The target is 7,8-dihydroneopterin aldolase: MDIVYIRDLRIDTIIGIYDWEREVRQTVSIDLEMATDIRQAAATDDIQYALNYKAVSKRLISYVENRNALLVETLAEELAALIREEFQVPWLRLRLSKPGAVRGSRDVGLIIERGTKPAQASSE

Starting nanobody, numbered sequentially along its chain: QLQLVESGGGLVQAGGSMRLSCAASRYIDDLLAGWHRQAPGKQRELVAIIYKDQTSYADSVKGRFTISRDNTKNTVYLQMNSLKVEDTAVYYCAAFDMEDRQEYWGQGTQVTVSS

Structure prediction before any mutation:
Amino acid sequence: MDIVYIRDLRIDTIIGIYDWEREVRQTVSIDLEMATDIRQAAATDDIQYALNYKAVSKRLISYVENRNALLVETLAEELAALIREEFQVPWLRLRLSKPGAVRGSRDVGLIIERGTKPAQASSE
Amino acid sequence: QLQLVESGGGLVQAGGSMRLSCAASRYIDDLLAGWHRQAPGKQRELVAIIYKDQTSYADSVKGRFTISRDNTKNTVYLQMNSLKVEDTAVYYCAAFDMEDRQEYWGQGTQVTVSS
């Protein structure tokens, strides 16, 4: 199983249930791993056959900037569903975090996995 | 615990300027900080907020008031220019700590703008 990944995609959004949190934008960070098969793109050297991680990144940015979710759990579930459906990704792992949300930590957040890993995924 | 102490209020003529200070008992670089005011007979209203590099202002004060902070002095400032009689109020410093989800309020300082 091949993976295309995006790491530490930082997006400013409104997130949280407290009134003060609704008044400012906070930075969230996304790590995303997407199951794919790179063999056809590699054999042809043709971008048409590659998972379009730029389009995925733009979609994530646009959605998160405008969603203004209350809960990080809700935002994570919506992003996972959106990417799987719109980009035909059979399985993904998504980390959604707030960098520096706790003093002394690098970040705090959640990790979800959604979908079914391809049973025959390989890097042949 | 965070304690907030306002200073700098008083009497000023319309058209004048005044700077309020809010001293915090610990560093403030990770706080959402702001100023609210309550005029006689009115509800408390948000005046300005600062969070990291973000600032926001009530429409009634845009262009006249500037919020800033000095993290080395643990102090938040409100520079008030072109003051109007309508700006007369008790001004409260407030902060929200996103880590513990707690609000902190100062005791308030009176600003009186005379015509």

All structures and outcomes described here are computed predictions that have not been verified by measurement.

## Step 1: Positions 94 and 103

The predicted binding verdict on p.Ala94Arg/p.Glu103Ile was that it worsened the starting design, which remained the parent. Both original CDR3 residues had rested against target Trp20, and binder Glu103 had also hydrogen-bonded to it. The variant could not be placed reliably, so crowding at 94 and loss of that bond are only possible explanations.

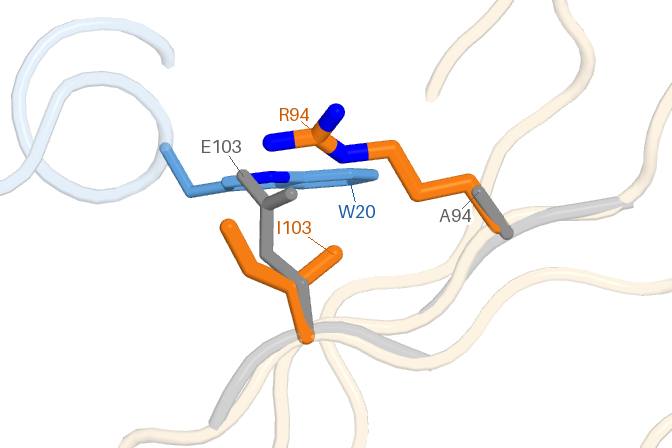
The mutations p.Ala94Arg/p.Glu103Ile are laid onto the parent's pose near target Trp20, with old side chains gray, new ones orange and target residues blue. Each close-up shows one of several predicted models, with close polar atoms joined by dashes; the text follows the consensus of the predictions, so the two can differ.

## Step 2: Position 51

Compared with the parent, p.Tyr51Phe was predicted to preserve affinity and was not kept. Either ring at this CDR2 position lay against target Val24, suggesting that the tyrosine hydroxyl contributed little.

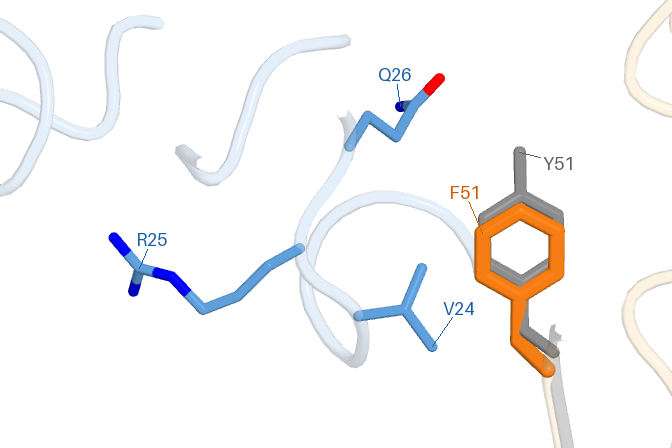
Binder p.Tyr51Phe is shown with target Val24, Arg25 and Gln26.

## Step 3: Positions 32 and 95

The computed guess was that p.Leu32Asp/p.Ala95Tyr weakened binding, and the parent stayed. Binder Leu32 in CDR1 had contacted target Trp20 and Val24, while Ala95 in CDR3 had only grazed Trp20. No dependable pose emerged. Burying a charge against nonpolar side chains is usually costly, but the bulky tyrosine may also have contributed.

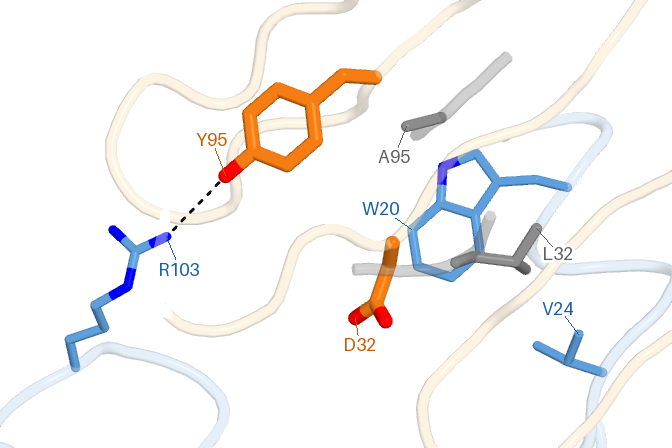
Binder p.Leu32Asp/p.Ala95Tyr is shown with target Trp20, Val24 and Arg103.

## Step 4: Position 32

With p.Leu32Ile, expected affinity increased greatly, and the variant became the parent. Isoleucine met target Trp20 and Val24 just as leucine had, so the contacts alone did not explain the gain. Its side chain branches closer to the backbone and may have fitted this hydrophobic patch more snugly.

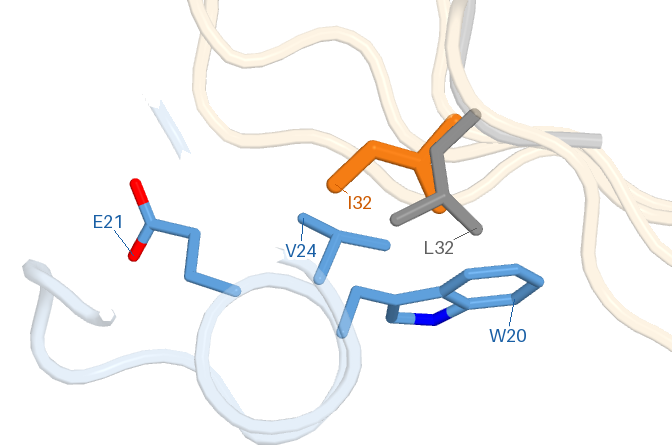
Binder p.Leu32Ile is shown with target Trp20, Glu21 and Val24.

## Step 5: Positions 34 and 95

Here p.Gly34Val/p.Ala95Thr was examined. Modelled binding was greatly diminished, and the pair was dropped. Binder Gly34 in CDR1 and Ala95 had scarcely reached target Trp20, and the variant had no trustworthy pose. Branched replacements might have crowded the interface or the nanobody's own fold.

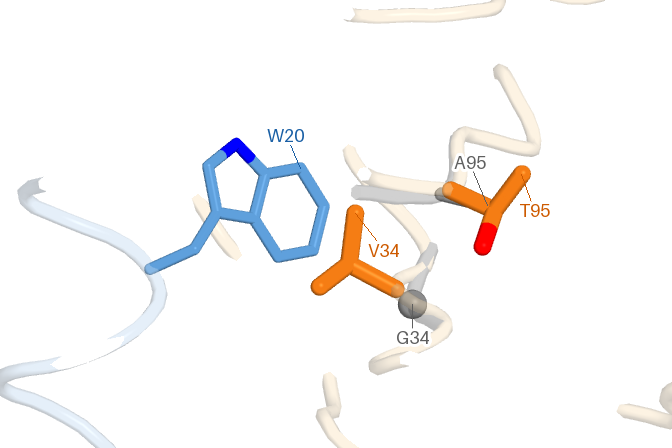
Binder p.Gly34Val/p.Ala95Thr is laid onto the parent's pose beside target Trp20.

## Step 6: Position 96

For p.Phe96Ile, the predicted verdict was improved binding, and it was carried forward. This CDR3 position still touched target Tyr18, Trp20 and Glu21, but its surroundings changed. Binder Ile32, Leu46 and Ile49 gained contact with target Glu21, Trp20 and Val24, respectively, while binder Arg101 lost its packing against Tyr18, as did Glu103 against Trp20. The smaller side chain perhaps let the surfaces settle together differently.

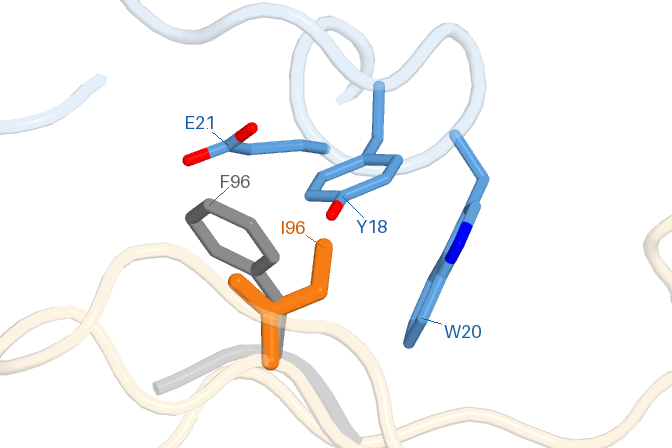
Binder p.Phe96Ile is shown with target Tyr18, Trp20 and Glu21, with the old binder laid onto the new pose.

## Step 7: Positions 30 and 56

Relative to the parent, p.Asp30Thr/p.Ser56Arg was predicted to enhance affinity, and both mutations were kept. Asp30 in CDR1, originally salt-bridged to target Arg103, by now only skimmed the target loop from Gly100 to Arg103. Threonine settled against that arginine.

In CDR2, Ser56 had hardly reached target Glu23, whereas the longer arginine lay along it and hydrogen-bonded to its backbone. Either mutation, or both, could have supplied the gain.

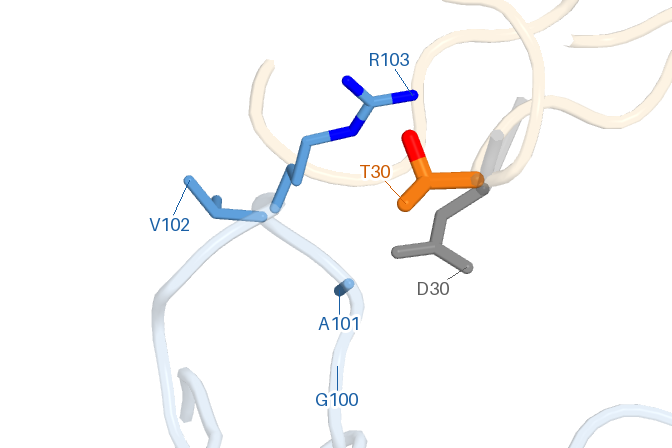
Binder p.Asp30Thr is shown with target Gly100, Ala101, Val102 and Arg103.

## Step 8: Position 99

The computed expectation was that p.Glu99Val strengthened binding, making this variant the parent. Glutamate in CDR3 had contacted target Val102, and valine reached Ala101 as well. A small hydrophobic group probably suited these nonpolar loop residues better than a carboxylate did.

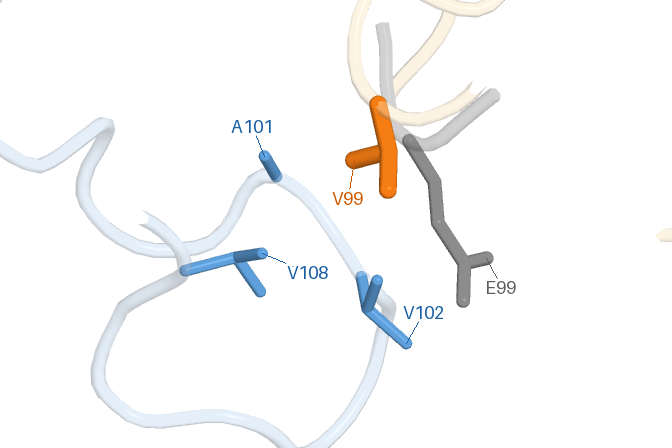
Binder p.Glu99Val is shown with target Ala101, Val102 and Val108.

## Step 9: Position 95

With p.Ala95Trp, predicted affinity decreased, so alanine stayed. Despite its size, tryptophan still only brushed target Trp20, and binder Ile49 gained contact with target Val24. These contacts did not account for the decline, though strain within the binder is conceivable.

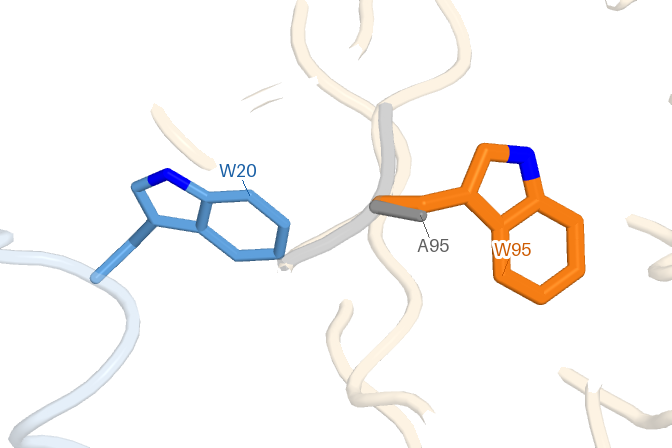
Binder p.Ala95Trp is shown with target Trp20.

## Step 10: Positions 27 and 98

This step examined p.Tyr27Asn/p.Met98Leu. Modelled binding was essentially unaffected, and neither mutation was kept. Asn27 in CDR1 preserved tyrosine's contact with target Arg103. In CDR3, Met98 had only grazed target Glu21, Gln26 and Lys98, while leucine pressed against Gln26 and used its backbone to hydrogen-bond to Lys98. The added contacts brought no evident net benefit.

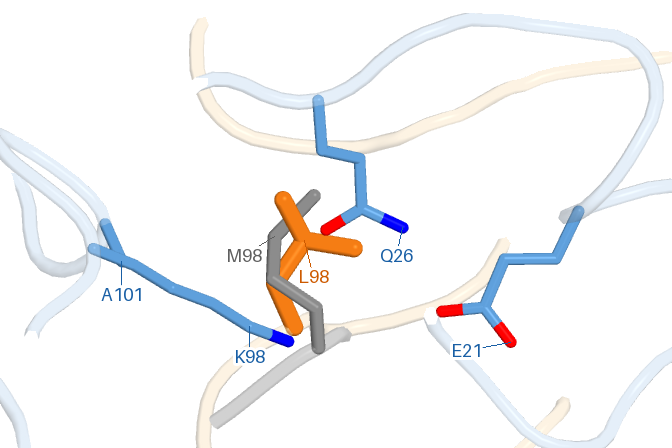
Binder p.Met98Leu is shown with target Glu21, Gln26, Lys98 and Ala101.

## Step 11: Position 51

The predicted verdict on p.Tyr51Val was worsened binding, and it was discarded. The parent's tyrosine spanned target Val24 and Gln26, but valine reached only Val24. Neighbouring contacts also shifted, with binder Ile32 trading target Val24 for Gln26. The ring's reach seemed to matter.

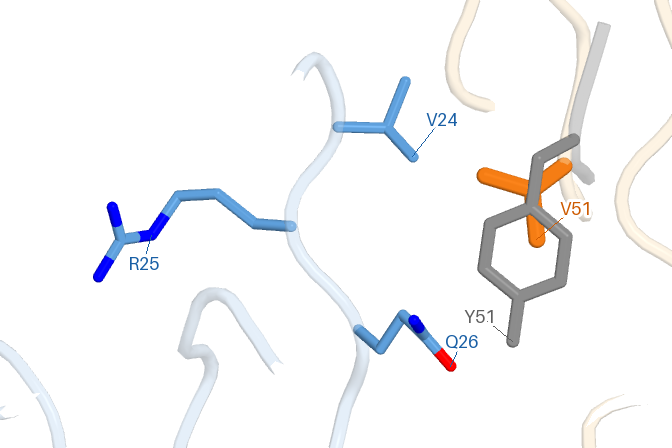
Binder p.Tyr51Val is shown with target Val24, Arg25 and Gln26.

## Step 12: Position 98

Against the parent, p.Met98Tyr was predicted to preserve affinity and was not adopted. Unlike the loosely engaged methionine, tyrosine rested on target Val72 and Lys98. Binder Tyr51 gained a hydrogen bond to that lysine, while binder Arg56 lost its packing against target Glu23. Gains and losses may have cancelled.

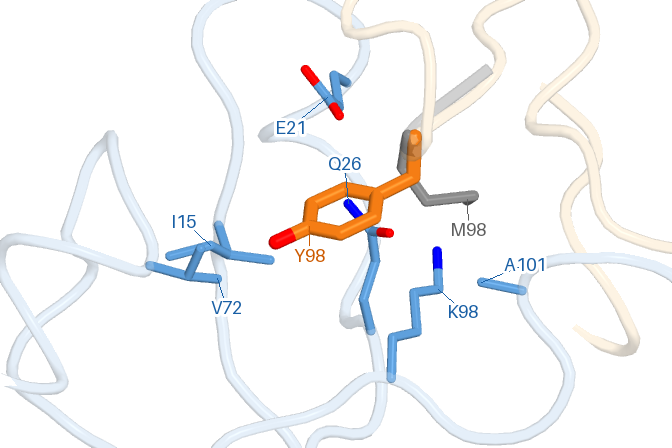
Binder p.Met98Tyr is shown with target residues including Gln26, Val72 and Lys98.

## Step 13: Position 51

The computed guess for p.Tyr51Ile was weaker binding, so tyrosine remained. Like valine, isoleucine kept target Val24 but lost Gln26, and binder Ile32 again came away from Val24. Since phenylalanine had been tolerated in an earlier parent, a flat aromatic ring appeared more useful here than hydrophobicity alone.

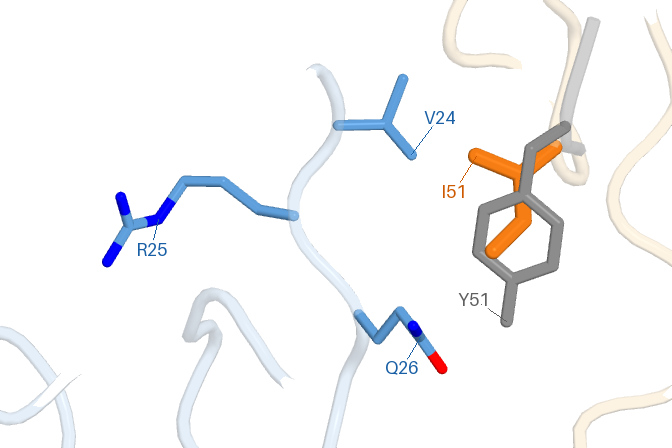
Binder p.Tyr51Ile is shown with target Val24, Arg25 and Gln26.

## Step 14: Position 27

With p.Tyr27Asn alone, expected affinity stayed put, and so did the parent. Both side chains leaned on target Arg103, suggesting that this contact did not require a ring.

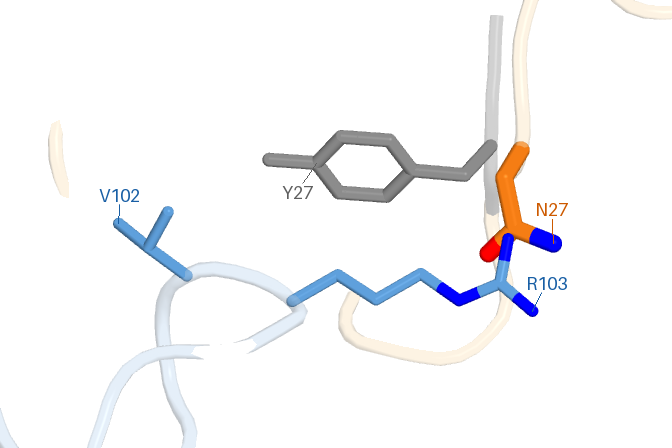
Binder p.Tyr27Asn is shown with target Val102 and Arg103.

## Step 15: Positions 34 and 54

Here p.Gly34Met/p.Gln54Glu was examined. Predicted binding fell sharply, and the pair was rejected. Gln54 in CDR2 had touched target Val24 and hydrogen-bonded to the backbone of Arg25. Glutamate lacks glutamine's amide donor, and methionine added bulk where binder Gly34 had skimmed target Trp20. Either could have hurt, but the variant gave no reliable pose to inspect.

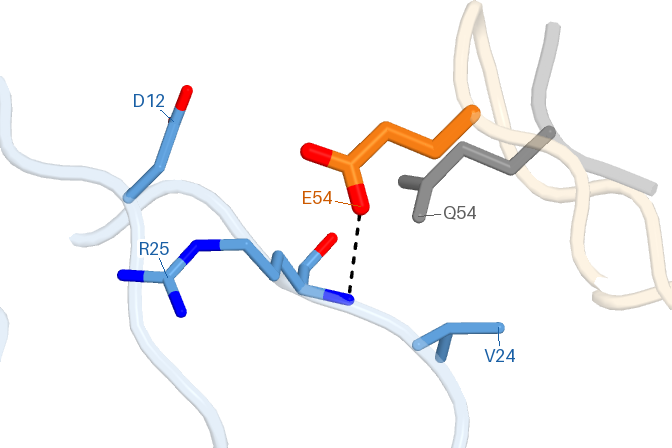
Binder p.Gln54Glu is shown with target Asp12, Val24 and Arg25.

## Step 16: Position 101

For p.Arg101Tyr, the modelled verdict was poorer binding, and arginine was retained. This CDR3 residue kept its backbone hydrogen bond to target Tyr18, but exchanged a salt bridge with target Glu73 for contact with Ile17. The charge pair was probably worth more than the new packing.

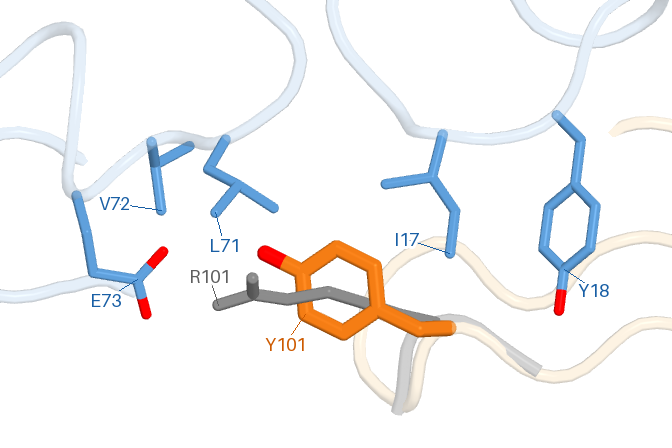
Binder p.Arg101Tyr is shown with target residues including Ile17, Tyr18 and Glu73.

## Step 17: Positions 54 and 96

Compared with the parent, p.Gln54Val/p.Ile96His was predicted to reduce affinity greatly and was dropped. Its pose was uncertain. Valine could not reproduce glutamine's side-chain hydrogen bond to the backbone of target Arg25, and histidine put a polar ring where isoleucine had met target Tyr18, Trp20 and Glu21. Their effects could not be separated.

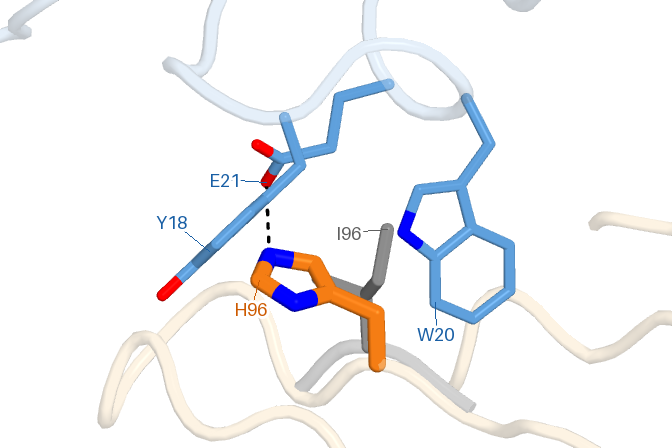
Binder p.Ile96His is shown with target Tyr18, Trp20 and Glu21.

## Step 18: Position 32

The computed expectation was that p.Ile32Tyr weakened binding severely, so isoleucine stayed. Tyrosine retained contact with target Trp20, Glu21 and Val24 and added a hydrogen bond to Gln26, while binder Met98 reached target Ala101. The contacts therefore did not explain the loss. The ring may simply have been too large for a comfortable fit.

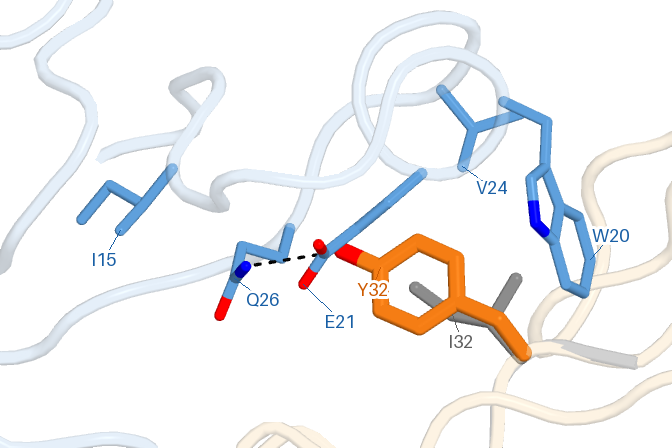
Binder p.Ile32Tyr is shown with target Ile15, Trp20, Glu21, Val24 and Gln26.

## Step 19: Position 96

With the reversion p.Ile96Phe, predicted affinity decreased greatly, and the parent stood. Phenylalanine met target Tyr18, Trp20 and Glu21, as isoleucine had. Other CDR3 residues gained contacts, but binder Thr30, Leu46 and Gln54 lost their packing against target Ala101, Trp20 and Val24, respectively. Together with step 6, this suggested that bulk at 96 affected the seating of the whole nanobody.

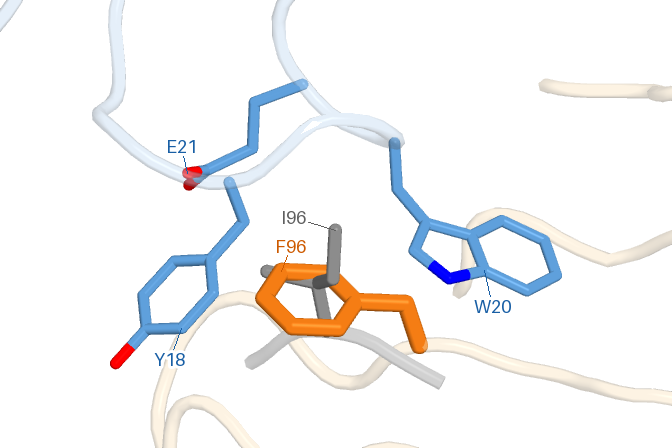
Binder p.Ile96Phe is shown with target Tyr18, Trp20 and Glu21.

## The resulting design

The best design carried p.Asp30Thr/p.Leu32Ile/p.Ser56Arg/p.Phe96Ile/p.Glu99Val. Its interface was modelled with confidence, and it was predicted to bind far better than the start.

Final sequence: QLQLVESGGGLVQAGGSMRLSCAASRYIDTLIAGWHRQAPGKQRELVAIIYKDQTRYADSVKGRFTISRDNTKNTVYLQMNSLKVEDTAVYYCAAIDMVDRQEYWGQGTQVTVSS

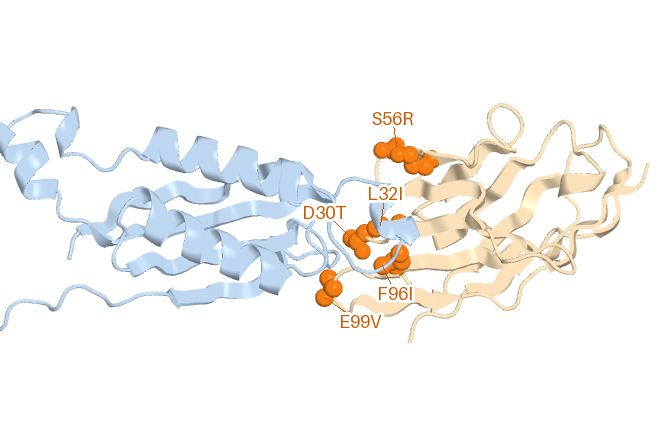
The final complex is shown with the target pale blue, the binder pale orange and side chains that differ from the start as orange spheres.

## What this target wants

The predictions favored a close hydrophobic fit around target Trp20 and nearby Tyr18, Glu21 and Val24. Isoleucine was the best residue tried at binder positions 32 and 96, with binder His36, Leu46, Ile49, Ala94 and Glu103 also surrounding Trp20. They favored an aromatic ring at binder position 51, and valine at 99 against target Ala101 and Val102.

Among polar residues, the predictions favored binder Arg101 opposite target Glu73, and Thr30 with Arg56 as a pair. The hydrogen bonds from binder Gln54 and Glu103 looked worth preserving, although neither residue was mutated alone. Binder positions 27 and 98 tolerated the replacements tried.

The predictions argued against aromatic bulk at binder positions 32 and 96, branched aliphatic residues at 51 and tryptophan at 95. Enlarging Gly34 or Ala94, or placing a charge at 32, also looked risky, though only on the evidence of paired mutations. Around target Trp20, side-chain shape appeared to matter more than added contacts.